User: What chemical problem does this site on the damage-inducible protein DinB, from Acidobacteriota, pose for a nanobody?

Target: MSLTPNQAKVIADYTLTDYEHERAPTKRVISAVPAGQESYAPSAKCMKSLDLAWHLASSELFFLNGVCSGQFSSGESKRPDHIRNAQDVLAWYEENLPPAVARARQLSAEQLAQVIDFFGMMQLPGVVYLTLMVKHSAHHRGQLSAYLRPMGAKVPGIYGPSGDTQ

Starting nanobody: QVQLQESGGGLVQAGGSLRLSCAASGSIISTNINGWYRQAPGKEREFVATIIPFGFTFYADSVKGRFTISRDNAKNTVYLQMNSLKPEDTAVYYCAVAVKSSSVKEEDYQYWGQGTQVTVSS

Modelled complex:
Amino acid sequence: MSLTPNQAKVIADYTLTDYEHERAPTKRVISAVPAGQESYAPSAKCMKSLDLAWHLASSELFFLNGVCSGQFSSGESKRPDHIRNAQDVLAWYEENLPPAVARARQLSAEQLAQVIDFFGMMQLPGVVYLTLMVKHSAHHRGQLSAYLRPMGAKVPGIYGPSGDTQ
Amino acid sequence: QVQLQESGGGLVQAGGSLRLSCAASGSIISTNINGWYRQAPGKEREFVATIIPFGFTFYADSVKGRFTISRDNAKNTVYLQMNSLKPEDTAVYYCAVAVKSSSVKEEDYQYWGQGTQVTVSS
Repeated sequence: MSLTPNQAKVIADYTLTDYEHERAPTKRVISAVPAGQESYAPSAKCMKSLDLAWHLASSELFFLNGVCSGQFSSGESKRPDHIRNAQDVLAWYEENLPPAVARARQLSAEQLAQVIDFFGMMQLPGVVYLTLMVKHSAHHRGQLSAYLRPMGAKVPGIYGPSGDTQ
Repeated sequence: QVQLQESGGGLVQAGGSLRLSCAASGSIISTNINGWYRQAPGKEREFVATIIPFGFTFYADSVKGRFTISRDNAKNTVYLQMNSLKPEDTAVYYCAVAVKSSSVKEEDYQYWGQGTQVTVSS
């Protein structure tokens, strides 16, 4: 896939604006994870709730940094030892994501159109990885949202009311 | 010291299913790049599937829709679910792990299993 710089810039402007609207629901779902439920999972095959919350939050920085730097590498997803609960994830998210978004908004149309390798498996324009970031976050936010009621928490509205917000 | 052990290979009829497992002796499955490769007699080893950070998965075109890679971090194990098997899937299947890599090219994998034979009869 290739894009002209102008096509890439238009897509990026839309995608980053759309992403800003996604951050509030993401924060609501992360903040709803109750204290003491950090190890909850619906089955042994699923991520634990804190690891999933971290996965959701940290993946956004991974994509933004990769696009801004023009390179992706492994080893960036491990949850730090100081991230111990949902409030730590939220604090980290609010500290780290706004500067990364600001850097992404400063990328030139040429940088956004530049093809970036993704672990040798795909080669896409930088802006397309921003669209993947939004999709990935929506998927895992939905996954984490489904954990909430079994954990004894209310499920917030995302794109409309939940059974708990009516 | 890291060792990888594949299991789950065997003989299966065309259209059947197998699930391969790859257990690691160290905690190298999570947060790293995990892959499956296969080698048929007289052919070069070829890419089958990979799972990379944040759970993204990629497949060779020949197996898309039929094979699924997954991992269980608690068990330090990666899996390959193989459905709708065809005679051309007959090969020795290898699991592999790449640590601290920006690429999943075959040469970037540092740890390899011994391989498990999969034979699909017509």

Model: The site mixes greasy side chains, which favor burial, with polar groups that need hydrogen-bond partners once water is displaced. The target's helices present Phe62, Phe63 and Leu132 along with His55, Ser58 and His136. Phe118, Phe119 and Met121 form a hydrophobic stretch, while the loop from Gln71 to Lys78 is largely polar.

Every structure and outcome here is computed rather than measured. Numbering runs sequentially along each chain and follows no antibody scheme. Each candidate is compared with the parent sequence, the best design up to that point.

User: What happens with threonine in place of the binder's Phe56, in CDR2?

Model: The edit is predicted to be severely damaging. The phenylalanine rests against the target's Phe63, Phe118 and His136, whereas the threonine candidate cannot be placed on the target with confidence. A short, polar side chain probably cannot stand in for a ring among these aromatic neighbors. Phe56 stays.

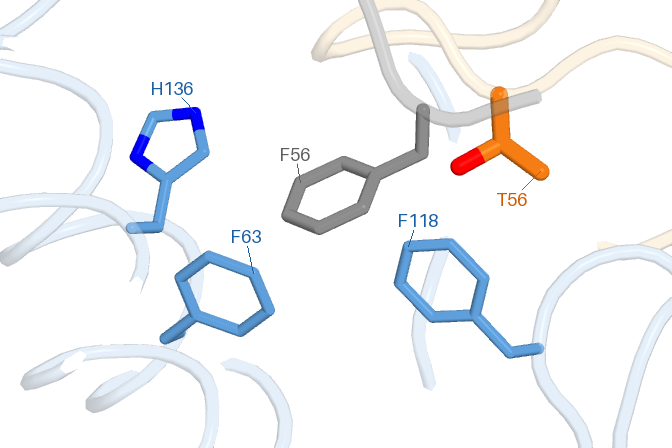
Threonine in place of Phe56 beside the target's Phe63, Phe118 and His136, with the old side chain gray, the new one orange and target residues blue. Here and below, any dashes link polar atoms that lie close in one sampled model; the description keeps to bonds found in a majority of the models.

User: And serine in place of Val104, in CDR3?

Model: Predicted affinity is higher, and this becomes the parent sequence. Valine touches the target's Phe119 and Met121 and shares a backbone hydrogen bond with Phe119. Serine keeps that bond and the Met121 contact, and trades the packing on Phe119 for a hydrogen bond from its hydroxyl to that residue's backbone. A small polar group seems well suited to this exposed stretch of main chain.

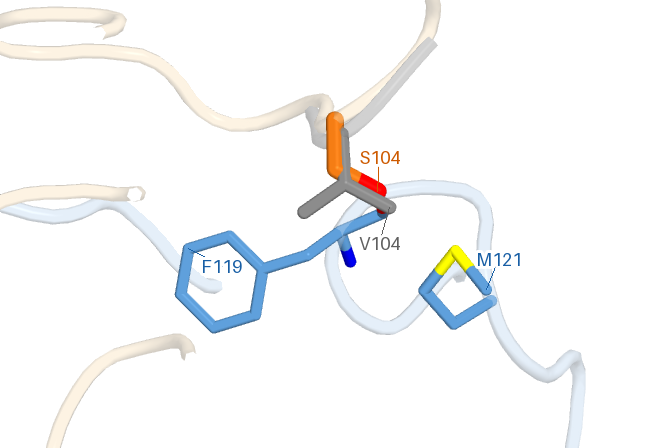
Serine in place of Val104, with the target's Phe119 and Met121.

User: How about valine in place of Ser30, in CDR1?

Model: Predicted affinity is essentially unchanged, so the parent sequence stands. Neither side chain touches the target consistently. The neighboring Thr31 loses a backbone hydrogen bond with the target's Gly75, at no evident cost.

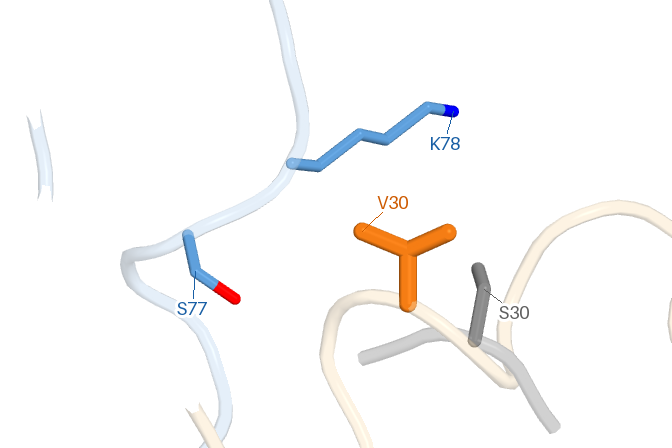
Valine in place of Ser30, with the target's Ser77 and Lys78.

User: What does methionine in place of Thr31 do?

Model: This candidate is less likely to bind, by the model, and is set aside. Threonine lies against the target's Lys78 and bonds backbone to backbone with Gly75. Methionine instead meets Glu76 and Ser77, and both its backbone and the binder's Ser30 hydrogen-bond to Ser77. A long, greasy chain may be a poor match for this polar loop, despite the new bonds.

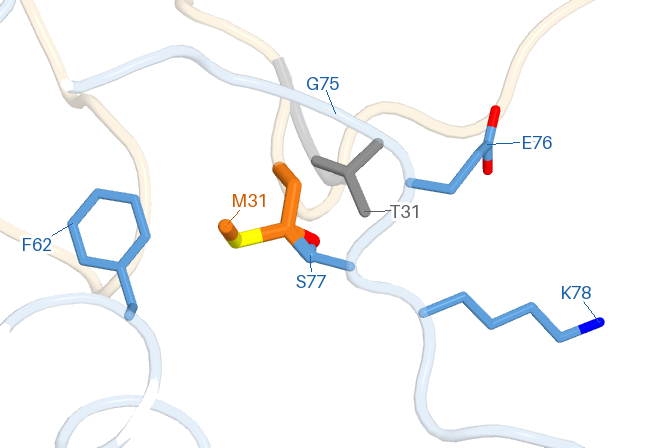
Methionine in place of Thr31, with the target's Phe62 and Gly75 through Lys78.

User: What about valine in place of Ile52, in CDR2?

Model: The modelled interface improves, and the edit is carried forward. Both residues nestle against the target's Phe118 and Phe119. With valine, the binder's Phe58 also reaches Phe118, although Thr31 loses its bond with Gly75. Removing one carbon may let the surrounding rings settle closer while keeping the contact hydrophobic.

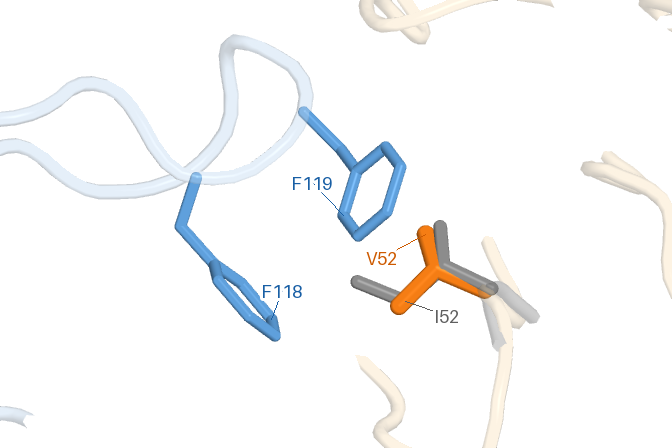
Valine in place of Ile52, with the target's Phe118 and Phe119.

User: And tyrosine in place of the neighboring Pro53?

Model: Predicted affinity is lower, so proline remains. It sits against the target's Ser74 and Phe119. Tyrosine keeps both, spreads over Phe62 and Gly75 through Ser77, and hydrogen-bonds to the backbone of Glu76. However, the binder's Lys100 loses its backbone bond to Ser74. That loss, or the loss of proline's rigidity, may outweigh the broader contact.

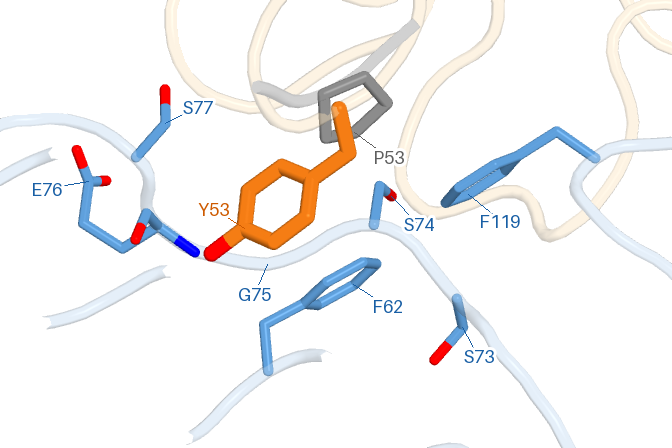
Tyrosine in place of Pro53, with the target's Phe62, Ser73 through Ser77, and Phe119.

User: Suppose there is tyrosine in place of Phe54 and threonine in place of Ser102?

Model: The pair is predicted to be advantageous, and both edits enter the parent sequence. Tyrosine keeps the ring against the target's His55, Ser58, Ser59 and Phe62, exchanging a contact with Ser77 for one with His136. Its hydroxyl bonds to the side chain and backbone of Ser58, and its own backbone bonds to His136. In CDR3, threonine adds the target's Ser73 to the Gln71 contact that serine makes. A hydroxyl with ready partners is a plausible source of the gain, but neither edit is tested alone.

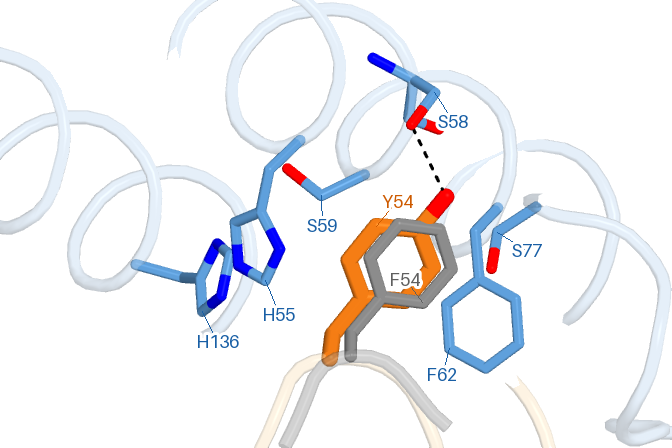
Tyrosine in place of Phe54, with the target's His55, Ser58, Ser59, Phe62, Ser77 and His136.

User: What comes of leucine in place of Phe56 together with asparagine in place of Lys100?

Model: The modelled interface deteriorates sharply, and neither edit is kept. In the parent sequence, Phe56 spans the target's Phe63, Phe118, Leu132 and His136, while leucine reaches only Phe118. Asparagine preserves the backbone bond from position 100 to the target's Ser74. This suggests that being hydrophobic is not enough at position 56, though the asparagine could share the blame.

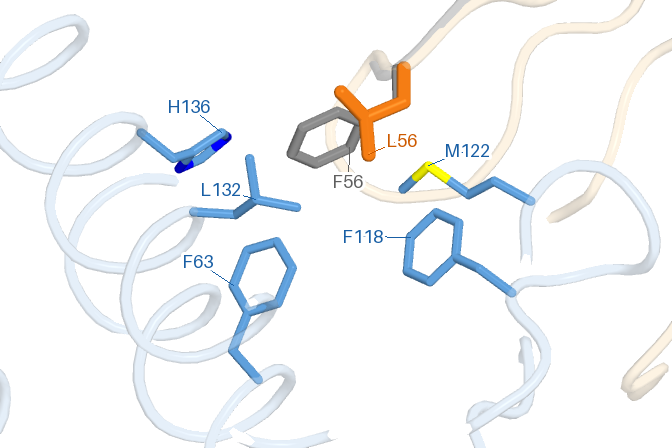
Leucine in place of Phe56, with the target's Phe63, Phe118, Met122, Leu132 and His136.

User: And tyrosine in place of Asn32, in CDR1, with serine in place of Phe56?

Model: By the model, this candidate is far less likely to bind, and it is dropped. Asn32 only grazes the target's Ser74 and Gly75, while Phe56 is deeply engaged. No reliable bound arrangement emerges, so the new contacts are unknown. Losing the ring could be sufficient, as the threonine result suggests, but the effect of Tyr32 cannot be separated.

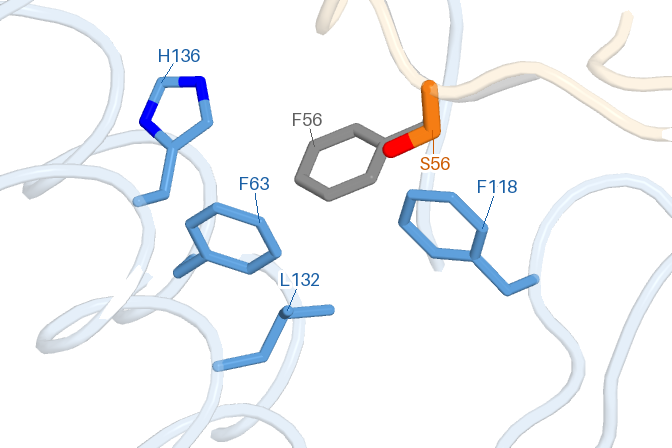
Serine in place of Phe56, laid onto the earlier design's pose, with the target's Phe63, Phe118, Leu132 and His136.

User: How does asparagine in place of Tyr54 fare?

Model: Predicted affinity is much lower, and tyrosine stays. Asparagine touches only the target's Phe62, giving up the packing on His55, Ser58, Ser59 and His136 and the hydrogen bonds to Ser58 and His136. Although it can form such bonds, it presumably lacks the reach and broad face of a ring.

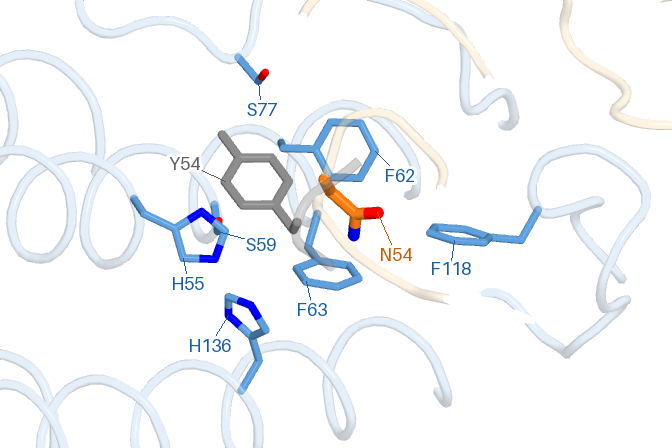
Asparagine in place of Tyr54, with the target's His55, Ser59, Phe62, Phe63, Ser77, Phe118 and His136.

User: What about glutamine in place of Phe56?

Model: The prediction is that this edit is highly damaging, so the parent sequence is retained. The model finds no dependable placement for the candidate. Glutamine is longer than threonine, but its flexible chain and polar amide seem unable to replace the ring's packing against the target's Phe63, Phe118, Leu132 and His136.

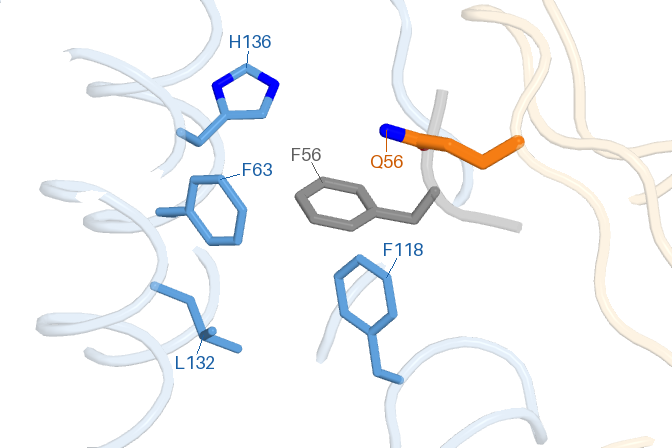
Glutamine in place of Phe56, with the target's Phe63, Phe118, Leu132 and His136.

User: And methionine in place of Ser104?

Model: The modelled interface deteriorates greatly, so serine is kept. Methionine maintains the backbone pairing with the target's Phe119 and touches Met121, but has no hydroxyl to bond to the Phe119 backbone. Valine also trails serine here, so bulky nonpolar groups appear ill suited, though the contacts do not fully explain so large a drop.

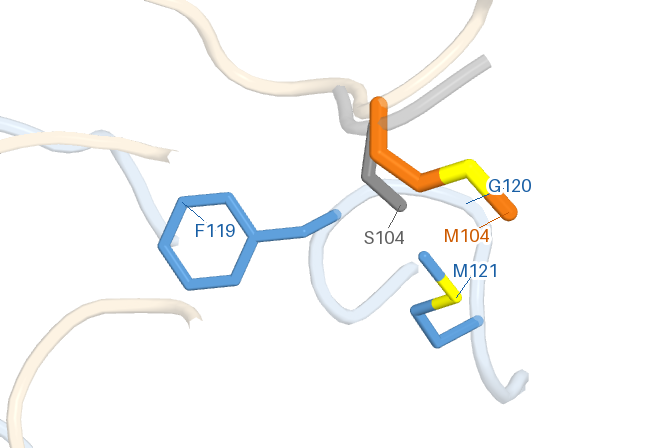
Methionine in place of Ser104, with the target's Phe119, Gly120 and Met121.

User: What happens with aspartate in place of Gly55, in CDR2?

Model: The candidate is more likely to bind, by the model, and becomes the parent sequence. Glycine has no lasting contact, and aspartate just brushes the target's His55. A close approach between two positive charges, the binder's Arg19 and the target's Lys45, also disappears. Electrostatics may help, but these sparse contacts leave the gain largely unexplained.

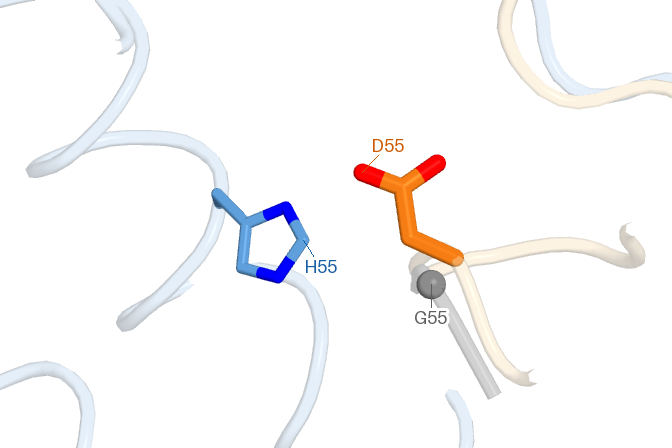
Aspartate in place of the binder's Gly55, with the target's His55.

User: How about aspartate in place of Ser101 along with glycine in place of Ser104?

Model: The pair is predicted to be tolerated, with no clear gain, and is not carried forward. Ser101 uses its backbone to hydrogen-bond with the target's Ser74. Aspartate instead bonds to the Ser74 backbone through its side chain and leans on Ser73. Glycine loses the hydroxyl bond to the target's Phe119 but keeps the backbone pairing. Small size may therefore matter more than the hydroxyl at position 104, unless the two edits offset each other.

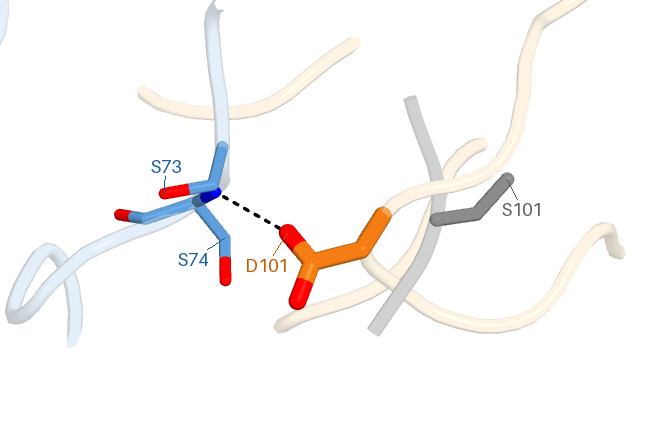
Aspartate in place of Ser101, with the target's Ser73 and Ser74.

User: And tyrosine in place of Phe56 with glutamine in place of Ser103?

Model: Predicted affinity falls, and both edits are discarded. Tyrosine still meets the target's Phe63, Phe118 and His136 but loses Leu132. Serine at 103 only skims the target's Phe119 and Gly120, whereas glutamine hydrogen-bonds to Asp117. The decline is milder than with nonaromatic residues at 56, which fits a need for a ring. The added hydroxyl may be unwelcome there, but either edit could be responsible.

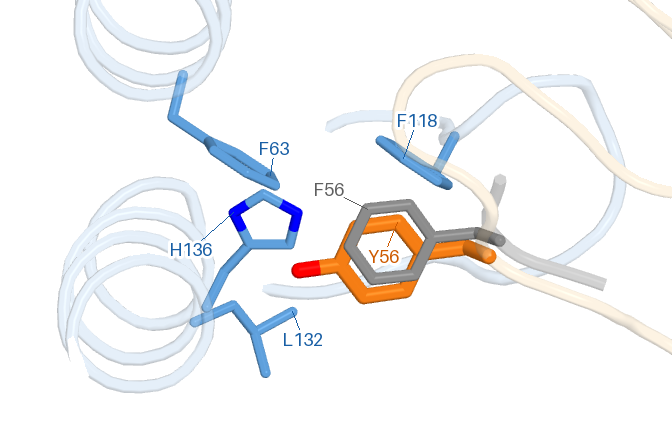
Tyrosine in place of Phe56, with the target's Phe63, Phe118, Leu132 and His136.

User: What does tyrosine in place of Ser101 do?

Model: The edit is predicted to be damaging and is not adopted. Tyrosine's backbone still bonds to the side chain of the target's Ser74, but the backbone-to-backbone bond is gone, as is the bond from the binder's Lys100 to Ser74. The ring gains no packing in return, and its bulk may disturb the fit between the two loops.

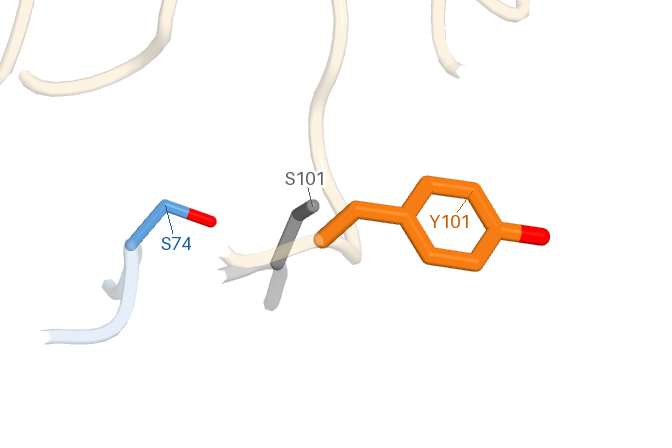
Tyrosine in place of Ser101, with the target's Ser74.

User: Which design comes out best, and what does this target want from a binder?

Model: The best design carries Val52, Tyr54, Asp55, Thr102 and Ser104. Its predicted affinity is far higher than that of the starting nanobody, and its interface is modelled with confidence.

Best design: QVQLQESGGGLVQAGGSLRLSCAASGSIISTNINGWYRQAPGKEREFVATIVPYDFTFYADSVKGRFTISRDNAKNTVYLQMNSLKPEDTAVYYCAVAVKSTSSKEEDYQYWGQGTQVTVSS

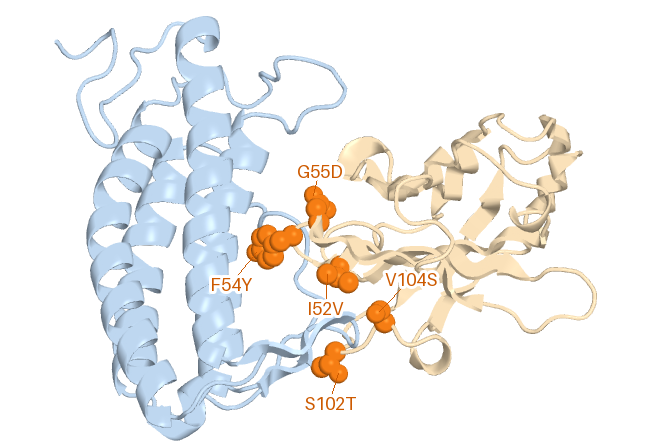
The whole final complex, with the target pale blue, the binder pale orange and side chains that differ from the start as orange spheres.

The predictions favor an aromatic core in CDR2: phenylalanine at 56 against the target's Phe63, Phe118, Leu132 and His136, and a ring at 54, where tyrosine can also bond to the target's Ser58. Around these they favor compact Val52 and Pro53, with aspartate at 55. The binder's Ile33, Phe47, Thr50 and Phe58, never varied here, add packing along the target's stretch from Phe118 to Met122.

In CDR3, they favor preserving the hydrogen bonds from positions 100 and 101 to the target's Ser74, and a small residue such as serine at 104, paired with the backbone of the target's Phe119. They disfavor removing the ring at 54 or 56 and adding bulk at 31, 53, 101 or 104, even when the larger side chain makes new contacts.